Biochemist: The target is a Rap1a immunity protein domain-containing protein from Alphaproteobacteria.

Target sequence: MVLAVALALAAALPARAQGPGDPFQAETVAAMQALCTADQGTADGKYAVGFCYGWIEGLGQFYQELLTDKRFDFPRVICAGRELSREEVRSQFVDWARRHPADAGRPALAGIVDAMKEEYPCR

Starting nanobody sequence: EVQLVESGGGLVQTGGSLRLSCTASGSISSFLAMGWYRQVPGTQYELVAGIFSNGYTLYEDSVKGRFTISRDNAKNTLYLQMNSLKPEDTGMYYCAGVRIIDLGRSWGQGTQVTVSS

Structure prediction before any mutation:
């Protein structure tokens, strides 16, 4: 009964309006750019920038785990040569997004990876 | 709790124009992004147009050049100017906003647009 109800509800639920390009349903470059540039003079803006920093921190920690756990054998694709602050990454992502308006609908994760690879290429 | 109320829908002939309005019960500057979705009942929602708090806009390919999204922060109102309407544009149009404070969505109740041949 639960399984049959779940299948019926899934069939009846509206699907997402669209895939990776939907700014309201997926974390897109445009959505994260807007969060990362919100006006910190307001409480809403402070929350938005806080979300941006948390997103950047989580991505950095995940990437570092992939690099340091030898079971993954993950190649280094961003070569800064030093630790980067959340603010440096935020400003570089925002600057990249401004220069790449055609990427606005792409997943935000794909965009920040491209931004960091462009800024810190490996030889 | 910010409420969104749509208006401006109706019946129009192919090639005609409509202007949809979405009035918020509070400041629209509290939204990260706002936009218009459309749906034929029983089908998937389709993003028609979106506008972000930084002014960036996006349009579905099928409406580019025909529809224009805009906002008036002083009036707390989002607009959709729809020109050169086609029968395929028929549907229920919903205003939506992504709230900065919790990233949740506010939805209107919809306004019907019907484009006759």
């Amino acid at each position: 009964m639960v399984l049959a109800v779940a299948l019926a509800l899934a069939a009846a639920l509206p699907a997402r309006a669209q895939g990776p390009g939907d700014p309201f349903q997926a974390e897109t470059v445009a959505a994260m750019q807007a969060l990362c540039t919100a006006d910190q003079g307001t409480a809403d803006g402070k929350y938005a920038v806080g979300f941006c920093y948390g997103w950047i921190e989580g991505l950095g920690q995940f990437y570092q785990e992939l690099l340091t756990d030898k079971r993954f054998d993950f190649p280094r694709v961003i070569c800064a040569g030093r630790e980067l602050s959340r603010e440096e990454v935020r400003s570089q992502f925002v600057d990249w997004a401004r220069r790449h308006p055609a990427d606005a609908g792409r997943p935000a994760l794909a965009g920040i990876v491209d931004a960091m690879k462009e800024e810190y290429p490996c030889r | 709790e910010v409420q969104l109320v749509e208006s401006g829908g109706g019946l129009v002939q192919t090639g005609g124009s409509l202007r949809l309005s979405c009035t918020a019960s509070g400041s629209i500057s509290s939204f990260l992004a706002m936009g218009w979705y459309r749906q034929v009942p029983g089908t998937q929602y389709e993003l028609v147009a979106g506008i972000f708090s930084n002014g960036y806009t996006l349009y579905e390919d099928s409406v580019k050049g025909r529809f224009t999204i805009s906002r008036d922060n002083a009036k707390n109102t989002l607009y959709l100017q729809m020109n050169s309407l086609k029968p395929e544009d028929t549907g229920m149009y919903y205003c939506a906003g992504v709230r900065i404070i919790d990233l949740g969505r506010s939805w209107g109740q919809g306004t019907q647009v019907t484009v006759s041949s």

Structural biologist: Every structure and binding effect here is a computed prediction, not a measurement.

Biochemist: Numbering sequentially along each chain, what does I101M/R105E do in the nanobody's CDR3?

Structural biologist: It ranks lower than the start, which remains the running best. Neither design docks convincingly, so contacts cannot explain the difference.

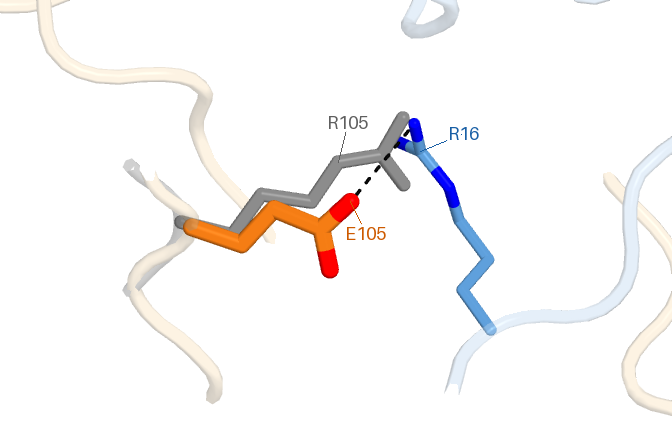
R105E near target R16, with the old binder overlaid on the new pose, the old side chain gray, the new orange and the target blue. Each close-up shows one of several predicted models, with close polar atoms joined by dashes; the text follows the consensus of the predictions, so the two can differ.

Biochemist: What about G50Y/I100V, in CDR2 and CDR3?

Structural biologist: This candidate is also a poorer predicted binder. There is still no reliable placement to interpret, and the start stays.

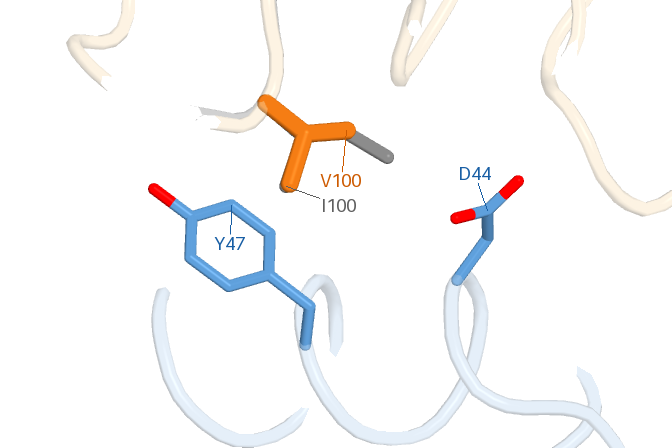
I100V near target D44 and Y47, with the old binder overlaid on the new pose.

Biochemist: And V98I/L103R, both in CDR3?

Structural biologist: It comes out ahead in the prediction and becomes the running best. A credible pose appears, with I98 against target F24 and R103 against target A26 and F51. Both side chains are longer and may reach those aromatic rings more easily, but neither mutation is tested alone.

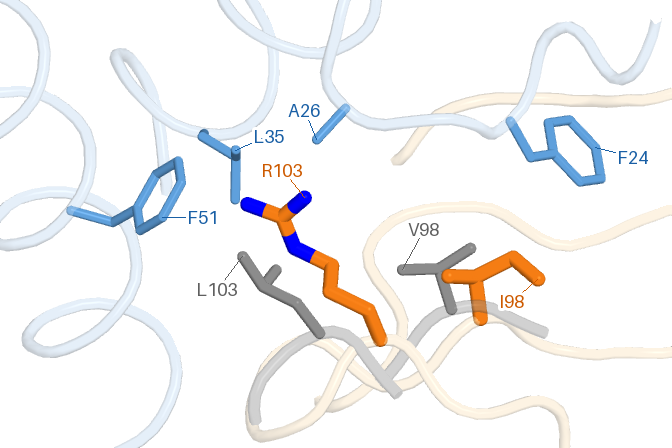
V98I/L103R with target F24, A26, L35 and F51.

Biochemist: How does N54D in CDR2 fare?

Structural biologist: It ranks far higher and is carried forward. N54 rests on target A34, whereas D54 meets target T37 and forms a salt bridge with target R98. Aspartate adds negative charge at nearly the same size, which probably anchors the loop. The binder also shifts, giving up some contacts while its framework L47 gains a backbone-to-backbone hydrogen bond with target G21.

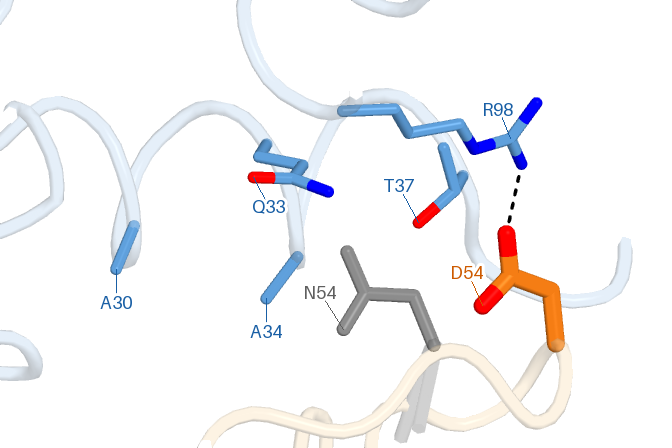
N54D with target A30, Q33, A34, T37 and R98.

Biochemist: What happens with I101K in CDR3?

Structural biologist: The mutation is predicted to be harmful and is dropped. I101 has no consistent partner, and K101 only grazes target D44, apparently too little for the opposite charges to pay off.

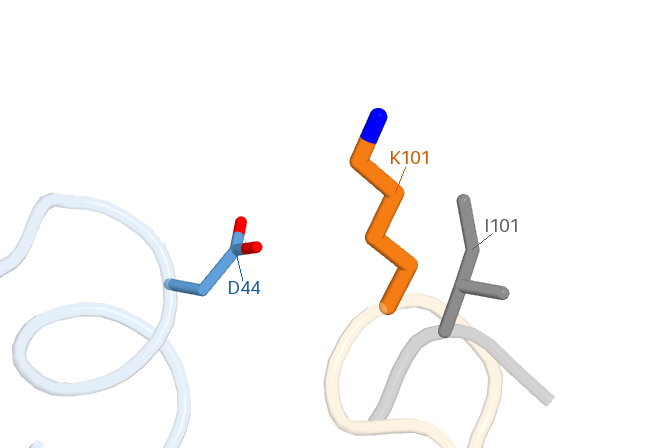
I101K beside target D44.

Biochemist: And S30Q/Y56F, in CDR1 and CDR2?

Structural biologist: The pair is predicted to be harmless, ranking about level, so the running best stands. Q30 loses serine's faint contact with target D44. F56 still leans on target R98 but lacks tyrosine's hydrogen bond to that residue's backbone, suggesting that the ring matters more than the hydroxyl.

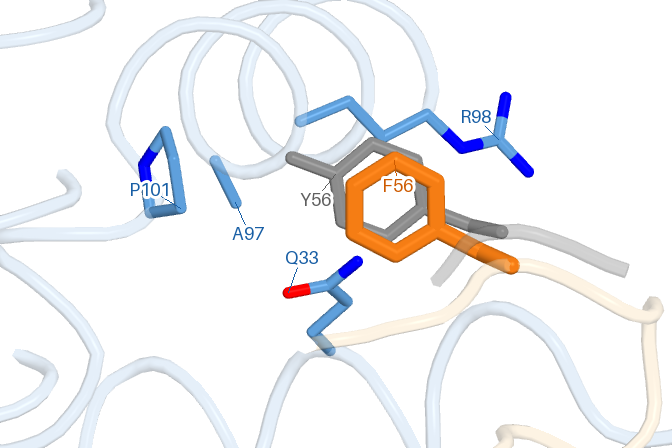
Y56F with target Q33, A97, R98 and P101.

Biochemist: What does D102E do in CDR3?

Structural biologist: It comes out behind in the prediction. Neither acid holds a contact with the target. Nearby, binder I100 trades target D44 for L35, but that does not clearly explain the loss.

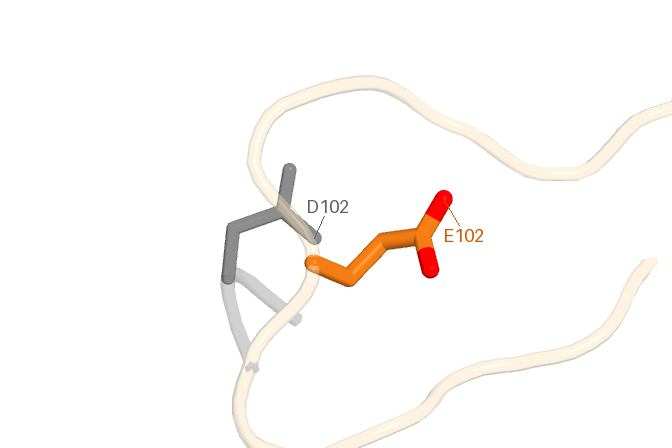
D102E, with no target residue close enough to draw.

Biochemist: How about Y56L/R105K?

Structural biologist: That makes a poorer predicted binder. L56 leaves target R98 for A30, and K105, though still positive, loses arginine's salt bridge to target D22. The pose moves, and binder D54 loses its bridge to target R98 too. Either mutation could be responsible.

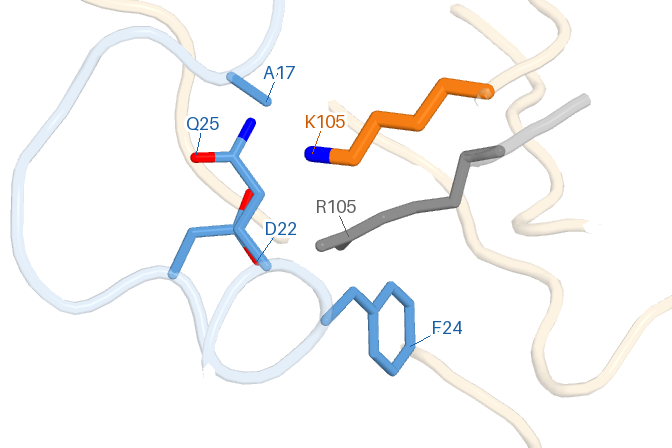
R105K with target A17, D22, F24 and Q25.

Biochemist: And R105G on its own?

Structural biologist: It ranks far lower. Glycine removes the side chain that pairs with target D22, and the binder no longer finds a dependable pose. That salt bridge is probably an anchor, though extra loop flexibility may contribute.

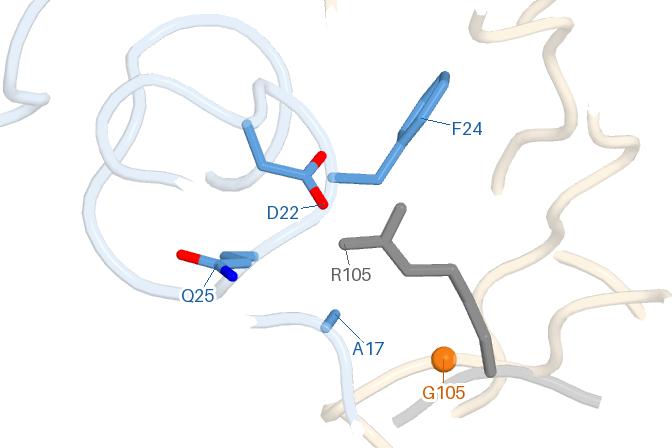
R105G with target A17, D22, F24 and Q25.

Biochemist: What comes of S30L/D54Q?

Structural biologist: This candidate falls behind in the prediction. L30 sits more fully against target D44 than serine does, but neutral Q54 exchanges the salt bridge with target R98 for a hydrogen bond to target Q33. The binder shifts and loses its backbone bond to target G21. The missing charge is a plausible cause.

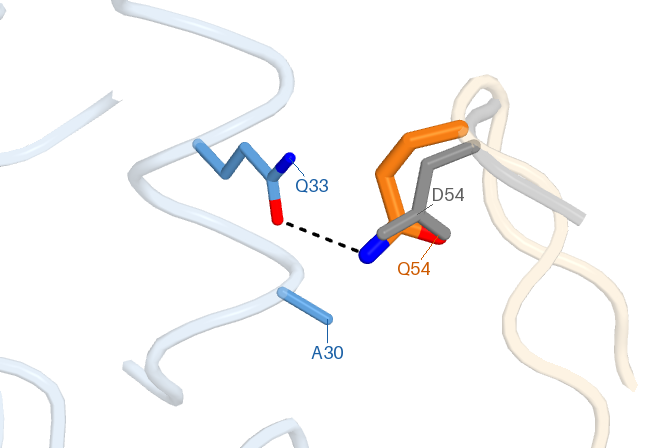
D54Q near target A30 and Q33, with the old binder overlaid on the new pose.

Biochemist: What about L32F/L58I, in CDR1 and CDR2?

Structural biologist: It is a far poorer predicted binder, with no trustworthy placement. In the running best, L32 lies against target A34 and L35, and L58 against target F24, P101 and A104. Both replacements remain hydrophobic, so the trouble may be shape: a bulkier ring, a branch nearer the backbone, or both.

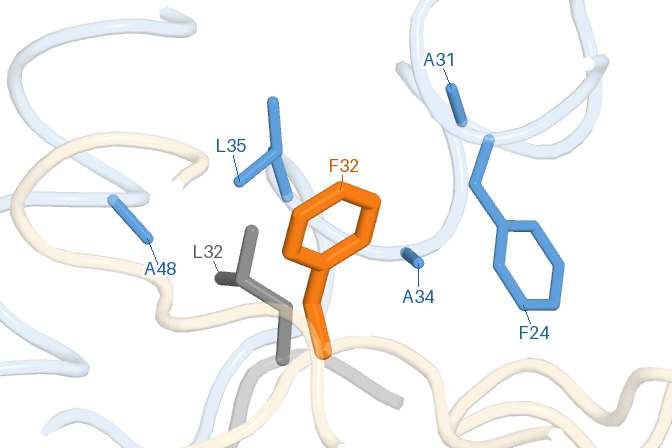
L32F with target F24, A31, A34, L35 and A48.

Biochemist: And F31L/I101K, in CDR1 and CDR3?

Structural biologist: This is a better predicted binder, and both mutations enter the running best. Binder position 31 has no lasting contact before or after, while K101 just brushes target D44 and Y47. Elsewhere, binder S29 gains target T42, binder Y56 gains target Q33, and binder L32 replaces L58 against target F24. Since I101K alone ranks lower, F31L seems to make the difference, by itself or together with the lysine, perhaps by resettling CDR1.

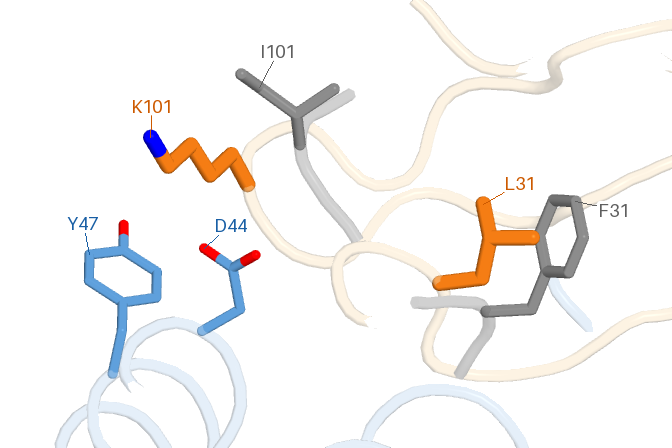
F31L/I101K with target D44 and Y47.

Biochemist: How does S53F/L58W do in CDR2?

Structural biologist: It comes out far behind in the prediction. S53 skims target T37, A38 and D39, while F53 presses on A38. W58 leaves target P101 and A104 for P23, and the binder repositions. Two large rings may be more than the previous fit can accommodate.

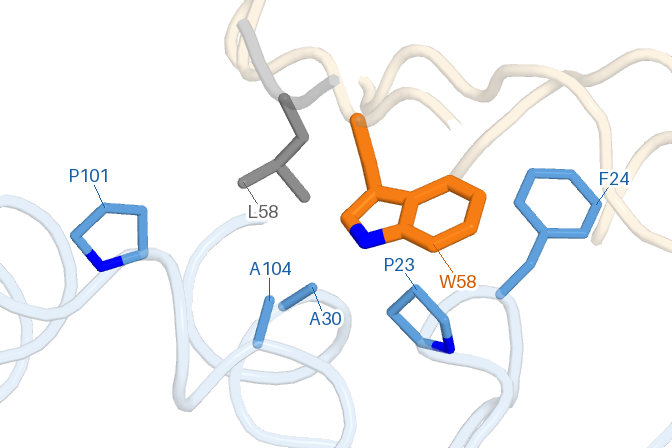
L58W with target P23, F24, A30, P101 and A104.

Biochemist: What about F52A/Y56L in the same loop?

Structural biologist: The pair is predicted to be very harmful. F52 normally spans target F24, A30, Q33 and A34, while Y56 covers target Q33 and R98. Without the two rings the docking becomes uncertain, probably because smaller side chains cannot cover that surface.

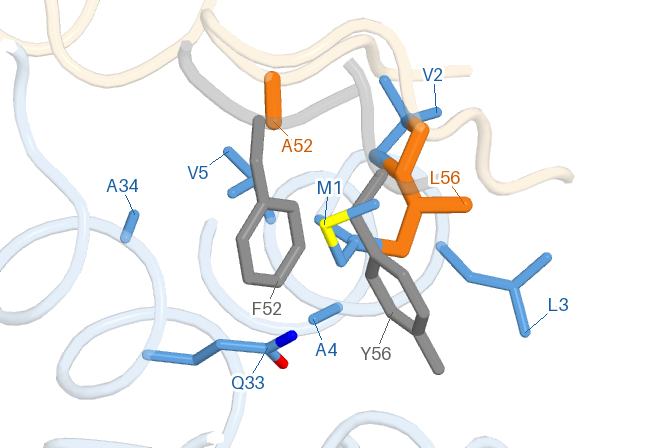
F52A/Y56L with target M1 through V5, Q33 and A34.

Biochemist: And S53Y/R103W?

Structural biologist: It ranks far lower, again without a settled pose. In the running best, R103 forms a salt bridge with target E27 and lies along target L35. Tryptophan cannot supply that charge, and tyrosine adds bulk where binder S53 makes only light contact. Their effects cannot be separated here.

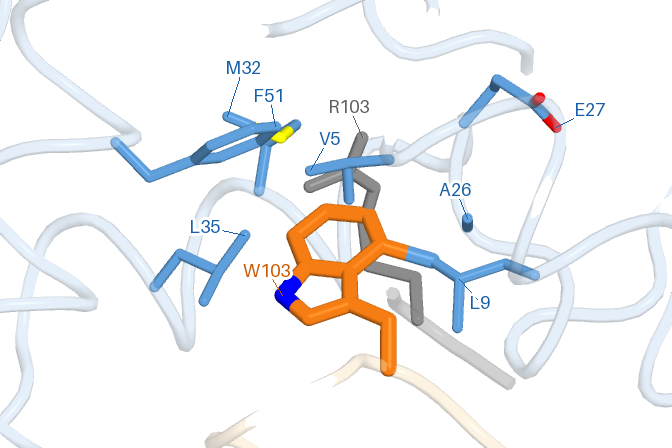
R103W with target A26, E27, M32, L35 and F51.

Biochemist: What does F52L/D54Q give?

Structural biologist: A much poorer predicted binder. L52 keeps target A30 but exchanges the ring's other partners for target P23 and A31. Q54 hydrogen-bonds to the backbone of target A30 instead of pairing with target R98. The pose shifts, and the new contacts apparently fail to compensate.

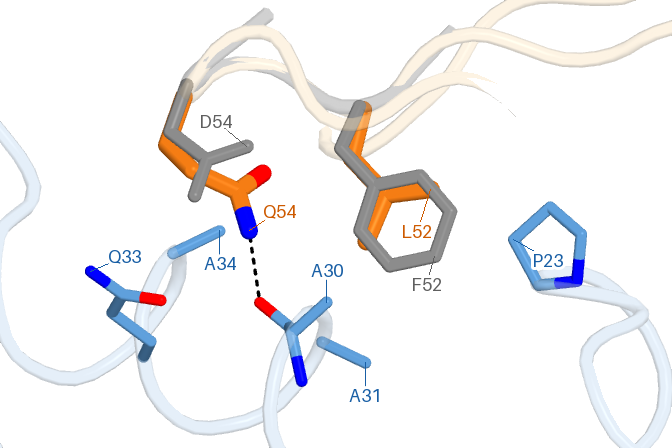
F52L/D54Q near target P23, A30, A31, Q33 and A34, with the old binder overlaid on the new pose.

Biochemist: How about G50A/I100L?

Structural biologist: This candidate ranks lower. A50 reaches target F24, which glycine does not, and L100 keeps isoleucine's partners, target D44, Y47 and A48. Other contacts appear, but binder S29 and L32 lose target T42 and F24, respectively. These mixed changes offer no clear explanation.

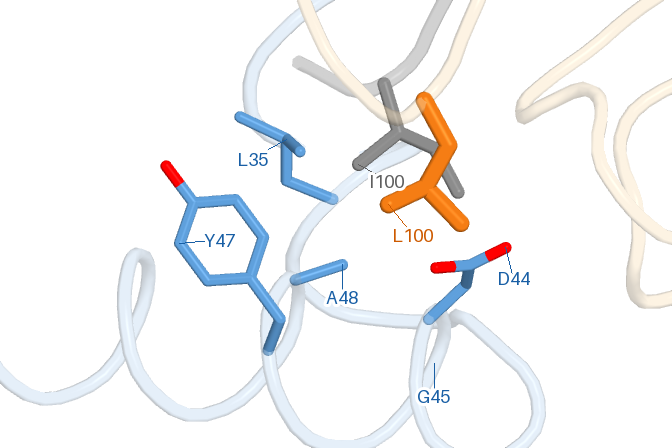
I100L with target L35, D44, G45, Y47 and A48.

Biochemist: And D54M?

Structural biologist: It is predicted to be strongly harmful. M54 settles on target A30 and Q33, leaving target T37 and the salt bridge with R98 as the binder shifts. Asparagine, glutamine and methionine all lack that bridge, which supports the inference that negative charge matters here.

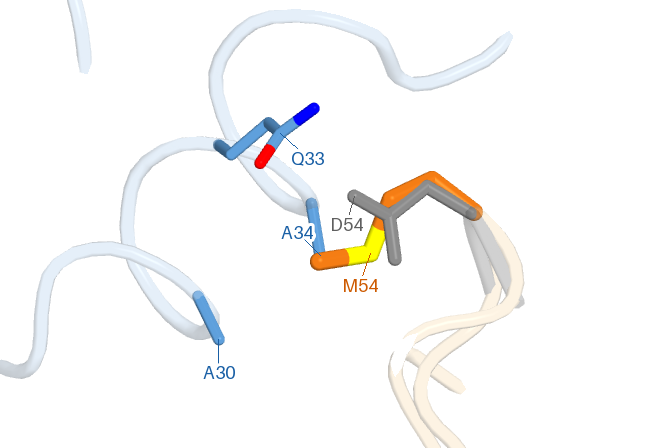
D54M near target A30, Q33 and A34, with the old binder overlaid on the new pose.

Biochemist: Which design is best overall?

Structural biologist: The one carrying F31L/N54D/V98I/I101K/L103R, which ranks far higher than the start and has a confidently modelled interface.

Its sequence: EVQLVESGGGLVQTGGSLRLSCTASGSISSLLAMGWYRQVPGTQYELVAGIFSDGYTLYEDSVKGRFTISRDNAKNTLYLQMNSLKPEDTGMYYCAGIRIKDRGRSWGQGTQVTVSS

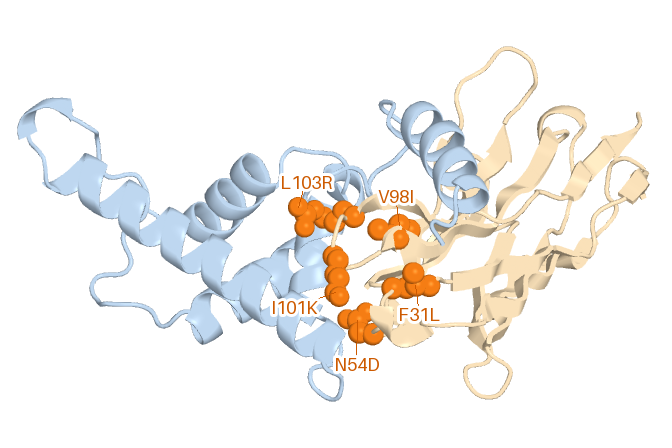
The whole final complex, with the target pale blue, the binder pale orange and side chains that differ from the start as orange spheres.

Biochemist: So what does this target want from a binder?

Structural biologist: The predictions favor hydrophobic packing around target F24, supported by complementary charges. On the binder, that means aspartate at 54 for target R98, arginine at 105 for target D22, and arginine at 103 for target E27. Single mutations support the first two, while the third rests on paired changes.

Binder L32, A33, L47, F52 and I98 gather around target F24, and binder I100 covers target D44, Y47 and A48. The framework takes part too, with Y37 and the L47 backbone hydrogen-bonding to target D22 and G21, respectively. Paired mutations suggest keeping aromatic rings at binder 52 and 56, leucines at 32 and 58, and a small residue at 53.

The predictions disfavor removing those charges, shrinking those rings or crowding CDR2 with new ones. Even conservative swaps can rank lower, so similar chemistry is no guarantee of a similar fit.